Biochemist: What is the target, and where does the binder sit?

Structural biologist: It is ssl0461, an uncharacterized Synechocystis protein. A 94-residue minibinder lays its second and third helices across a largely helical site, where hydrophobic and charged side chains mingle. All structures and binding effects here are computed, not measured.

Biochemist: The target sequence is: MSCRRLSTSGVLSMSVQNLSKQDVAALTAEDVAQLAQRLENDDYTDAFEGLRDWHLLRAIAFQREDLAEPYLYLLDNETYDEA

The starting binder is: SPLFSRIIELLRRESPEFEELFKEFVDFARHLAENIIRERGLILSPGEIMELLKREVMRHIYFLLKLMRRRAGSAKVRQQIRAAALALRIIKAN

Here is the predicted structure of the unmutated complex.
């Protein structure tokens, strides 16, 4: 399993490579907690900043489920979609 | 799809950097779909893979519309975003 220590642009290039983990391998529980706090607060100035954070948490949930488990409630778009 | 095109027009209008950000966002959605297939051991036909990719793209667009709606400065723009979100659900169901 490859370690993903590259920048955000490294995440973008991973779709060209097989089996890539999207730079989540280096994240710590503190990093994920800070990410979750930003999503919870939802005080982004630009909507795309929020989208990047939301996408990253989704990627963590599939690659490092133990780190994302406490924050999965932040990913529940389908509750909104069904309203 | 005329409905999808109208959603894209709204996104272009409300985000000056949309083209670059949209490409990045579609690539992220593709990466996530590939990860889901791999991590869950799914065996999908090419058509099923395309459908999964479309669903992931639409989930990301829907979340983006939600964030844009919360940041919209006018009721008219908020109404247009709400209409786009409804149209997206119709497209997703088909």
């Amino acid at each position: 399993m490859s370690c993903r220590r590259l920048s955000t642009s490294g995440v973008l290039s991973m779709s060209v490579q097989n089996l890539s983990k999207q730079d989540v391998a280096a994240l710590t529980a503190e990093d994920v907690a800070q990410l979750a706090q930003r999503l919870e607060n939802d005080d982004y100035t630009d909507a795309f900043e929020g989208l990047r954070d939301w996408h990253l948490l989704r990627a963590i949930a599939f690659q490092r489920e133990d780190l994302a488990e406490p924050y999965l409630y932040l990913l529940d778009n389908e509750t909104y979609d069904e309203a | 799809s005329p409905l999808f095109s109208r959603i894209i027009e709204l996104l272009r209008r409300e985000s000056p950097e949309f083209e670059e950000l949209f490409k990045e966002f579609v690539d992220f959605a593709r990466h996530l779909a590939e990860n889901i297939i791999r991590e869950r051991g799914l065996i999908l036909s090419p058509g099923e893979i395309m459908e999964l990719l479309k669903r992931e793209v639409m989930r990301h667009i829907y979340f983006l519309l939600k964030l844009m709606r919360r940041r919209a400065g006018s009721a008219k723009v908020r109404q247009q975003i709400r209409a786009a979100a409804l149209a997206l659900r119709i497209i997703k169901a088909n």

Does R38→Y/F63→W make it a better or a worse binder?

Structural biologist: A worse one, by prediction. Binder R38, in helix 2, has no steady contact, while F63, in helix 3, rests against target L51, W54 and N77. The variant cannot be placed reliably, so contacts cannot show which mutation is responsible.

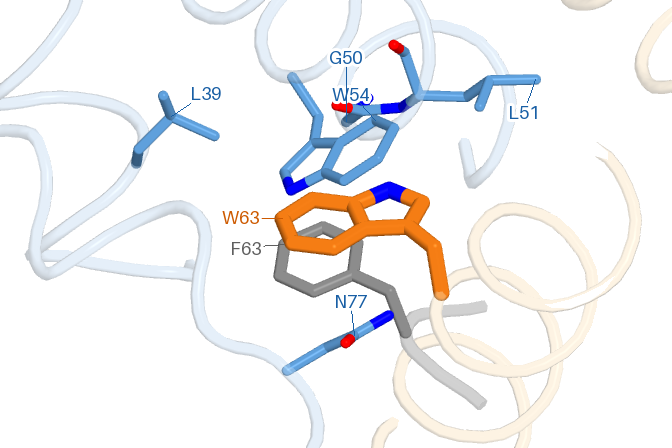
Binder F63→W near target L51, W54 and N77, with the old side chain gray, the new one orange and target residues blue. These views use one predicted model apiece and draw its polar contacts as dashes; a bond that most other predictions lack is treated as absent in the text.

Biochemist: Would H60→S/L67→R compromise the hold?

Structural biologist: Unlikely; the predicted hold stays about the same. In helix 3, serine keeps histidine's hydrogen bond to target H55 but loses W54. Arginine trades packing against target A47 and G50 for a salt bridge to D42, and the pose shifts. The start remains the incumbent, our best so far.

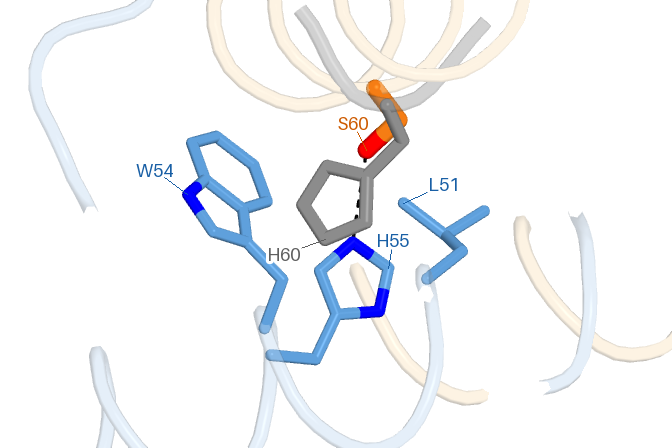
Binder H60→S near target L51, W54 and H55.

Biochemist: What's the likely effect of R71→Y?

Structural biologist: A predicted loss in binding. This helix 3 arginine forms a salt bridge with target D42 and hydrogen bonds to the backbone of D42 and Y44. With tyrosine, no dependable pose emerges, plausibly because a neutral ring cannot replace that charged network.

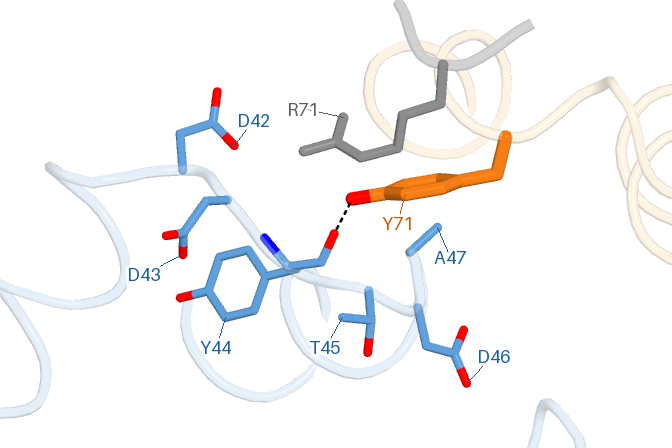
Binder R71→Y near target D42, Y44 and A47.

Biochemist: Up, down or flat: how does H60→V affect binding?

Structural biologist: Down, in the model. The histidine touches target L51, W54 and H55, whereas the valine variant's placement is uncertain. Valine branches close to the backbone and may suit this helical position poorly.

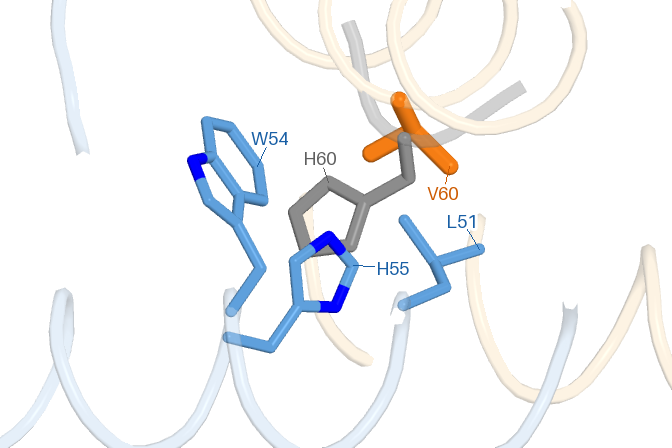
Binder H60→V near target L51, W54 and H55.

Biochemist: Is the binder better or worse with F28→M/N35→I?

Structural biologist: Far better, by prediction. In helix 2, phenylalanine lies against target L12 and H55, while methionine reaches L51, R52 and H55. Asparagine only grazes target Q63; isoleucine packs against it and A59. A flexible chain and added hydrophobic surface may fit this target helix more closely, though neither mutation is tested alone. This becomes the incumbent.

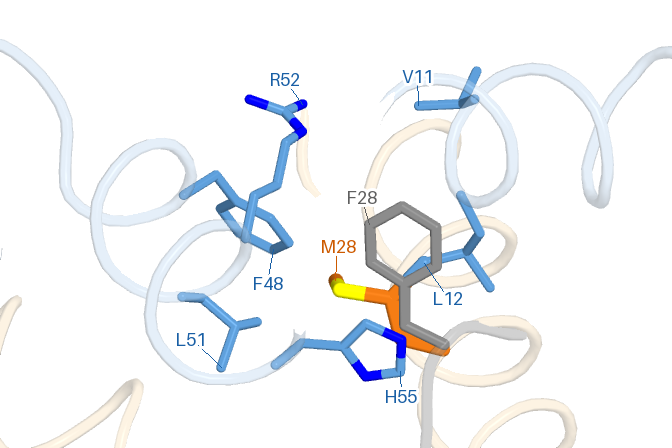
Binder F28→M near target L12, L51, R52 and H55.

Biochemist: Would E19→A/A85→E loosen the hold?

Structural biologist: Unlikely; it is predicted to tighten, and both mutations carry forward. Neither position, in helices 2 and 4 respectively, touches the target steadily before or after. Contacts elsewhere rearrange, but do not explain the gain.

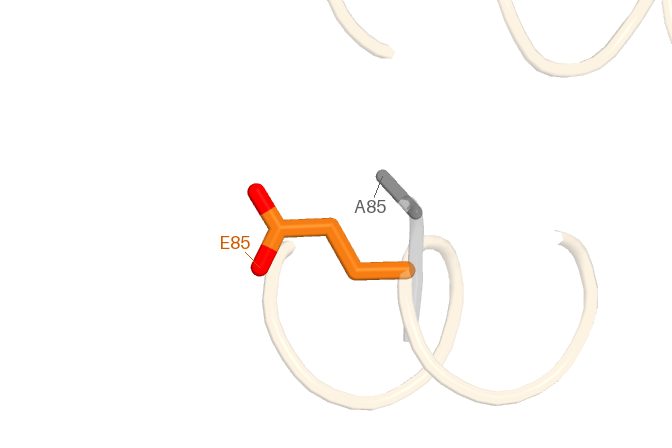
Binder A85→E, with the old binder laid onto the new pose and no target residue close enough to draw.

Biochemist: What should we expect from L32→S?

Structural biologist: No real change in predicted binding. This helix 2 leucine covers target R58, A59 and F62; serine instead hydrogen-bonds to H55, perhaps offsetting the lost packing. The incumbent stays.

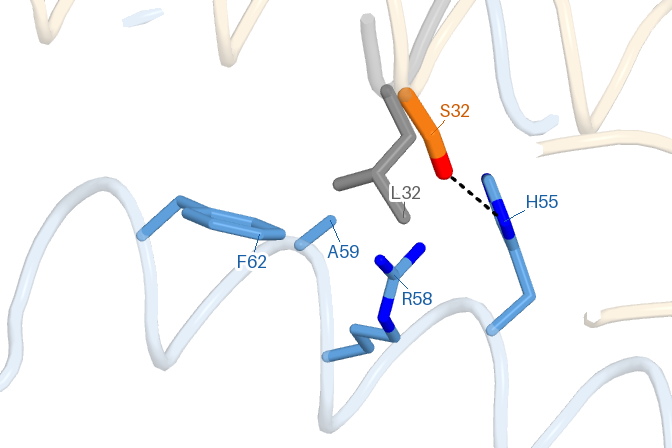
Binder L32→S near target H55, R58, A59 and F62.

Biochemist: Is binding up, down or flat with F63→V?

Structural biologist: Flat, as modelled, so it is not kept. Valine loses target L39 but retains L51 and W54, suggesting that a smaller hydrophobic group suffices.

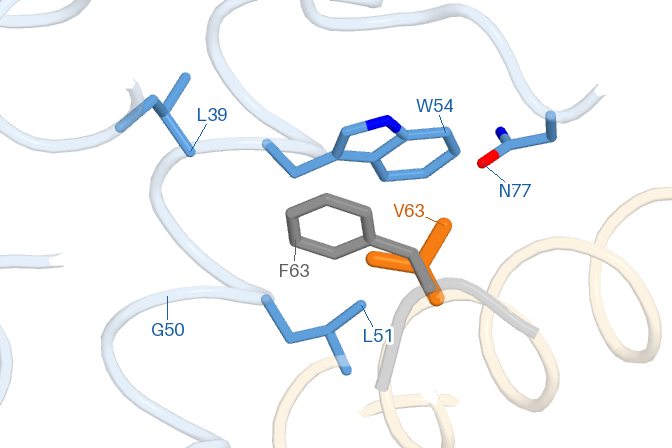
Binder F63→V near target L39, L51 and W54.

Biochemist: Does R59→K/F63→W give a better or a worse binder?

Structural biologist: Worse, by prediction. Lysine, in helix 3, leaves a positive charge beside target R58, as arginine does. Tryptophan keeps target L51 and W54 but exchanges L39 for N77 and Y80. Its bulk may disturb the fit, though both tryptophan variants include a second mutation.

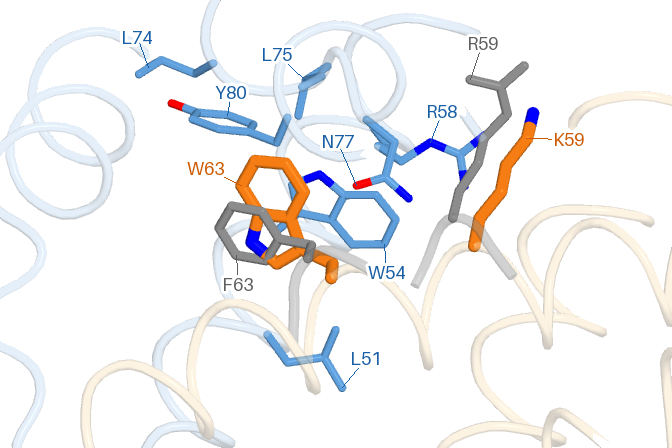
Binder R59→K/F63→W near target L51, W54, R58, N77 and Y80.

Biochemist: Would H31→E/K66→R weaken the grip?

Structural biologist: Probably not; the computed grip is comparable. In helix 2, glutamate gives up histidine's hydrogen bond to target H55, bonding to Q17 and the backbone of L19 and S20. In helix 3, arginine forms salt bridges with target D76 and D81, where lysine has no steady partner. These additions bring no clear advantage, so the incumbent stands.

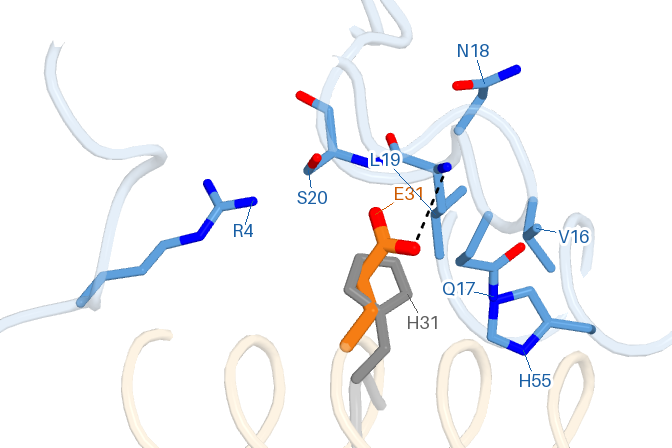
Binder H31→E near target Q17, L19, S20 and H55.

Biochemist: What's the likely effect of I35→Q/H60→M?

Structural biologist: Little change in expected binding, so neither is kept. Glutamine preserves isoleucine's contact with target Q63 and adds a hydrogen bond. Methionine retains only target L51, losing W54 and the bond to H55, which suggests that this bond is dispensable here.

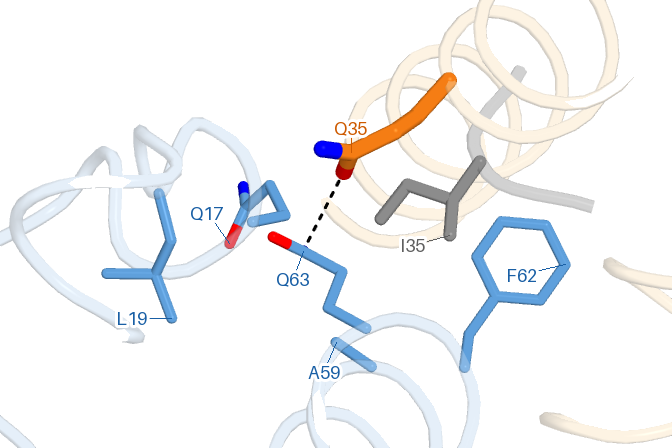
Binder I35→Q near target A59, F62 and Q63.

Biochemist: Up, down or flat for F25→L?

Structural biologist: Predicted binding goes slightly up, making this the incumbent. Both side chains meet target F48 and L51 from helix 2. Binder I35 gains contact with target A59, and binder R71 with target A47, so the smaller leucine may let the helices settle.

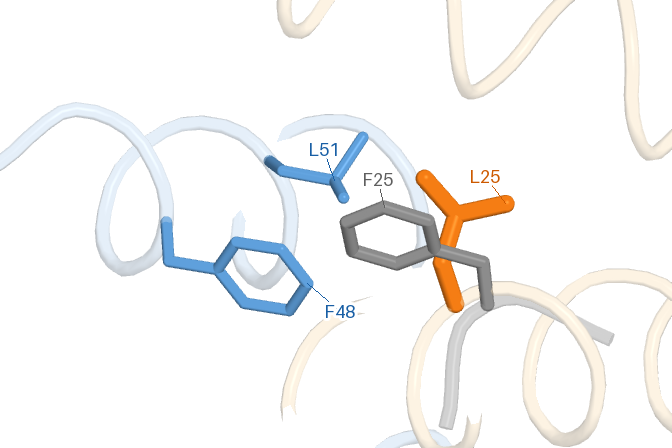
Binder F25→L near target F48 and L51.

Biochemist: Does E24→Q/M28→Q improve or worsen the binder?

Structural biologist: Neither; the prediction stays comparable. Binder Q24, in helix 2, loses glutamate's contact with target F48 and salt bridge to R52. Binder Q28 keeps only target H55 from methionine's broad patch. A new salt bridge between binder R59 and target E78 may compensate. The incumbent remains.

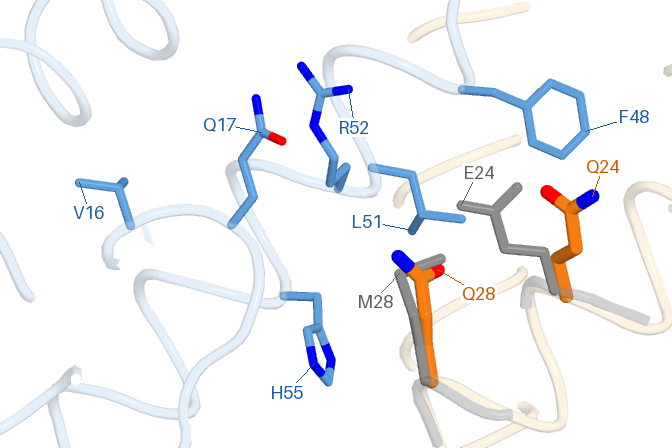
Binder E24→Q/M28→Q near target F48, R52 and H55.

Biochemist: Would L21→R/F63→Y compromise the hold?

Structural biologist: Unlikely; the modelled hold is much the same. In helix 2, arginine keeps leucine's contact with target F48 and pairs with D46, but approaches the target's positive R52. Tyrosine retains target L51 and W54 while swapping L39 for N77. Neither mutation carries forward.

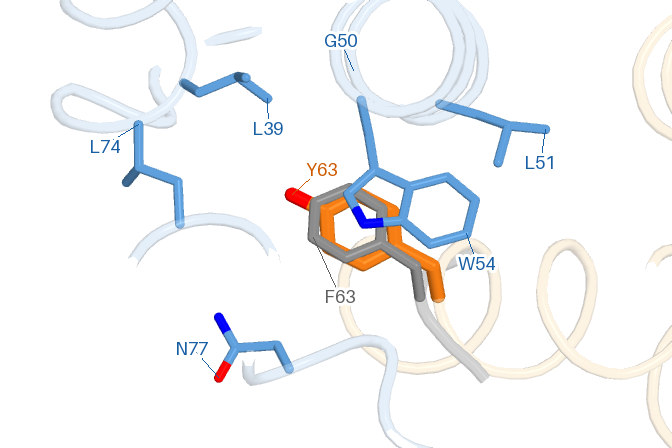
Binder F63→Y near target L39, L51, W54 and N77.

Biochemist: Which design is best overall?

Structural biologist: The one carrying E19→A/F25→L/F28→M/N35→I/A85→E, predicted to bind far better than the start, with a confidently modelled interface: SPLFSRIIELLRRESPEFAELFKELVDMARHLAEIIIRERGLILSPGEIMELLKREVMRHIYFLLKLMRRRAGSAKVRQQIRAAELALRIIKAN

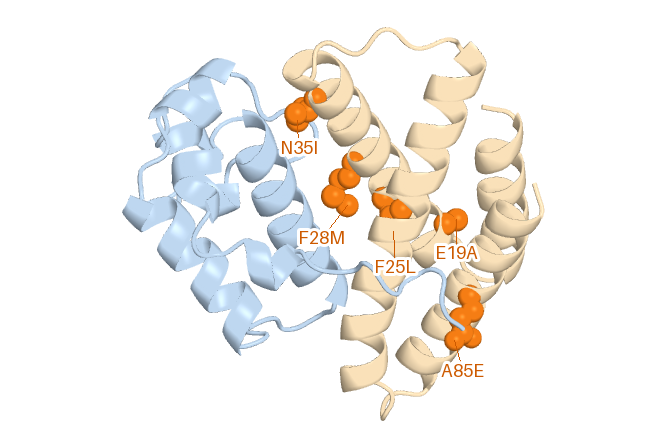
The final complex, with the target pale blue, the binder pale orange and side chains that differ from the start as orange spheres.

Biochemist: What does this target want from a binder?

Structural biologist: The predictions favor a hydrophobic face spanning two helices. Binder L21, L25, M28 and L64 cover the target's F48 and L51 patch, while binder L32, I35 and I36 cover its A59, F62 and Q63 region. The largest gain comes with binder M28 and I35 together, although polar replacements at each are tolerated in paired variants. Against target L51 and W54, binder position 63 accepts phenylalanine, valine or, in a paired variant, tyrosine.

At the edge, the predictions favor keeping binder R71 against target D42 and the neighboring backbone. They argue against tyrosine there, valine at binder position 60 and, less certainly, tryptophan at 63. Extra salt bridges or hydrogen bonds do not by themselves promise better predicted binding.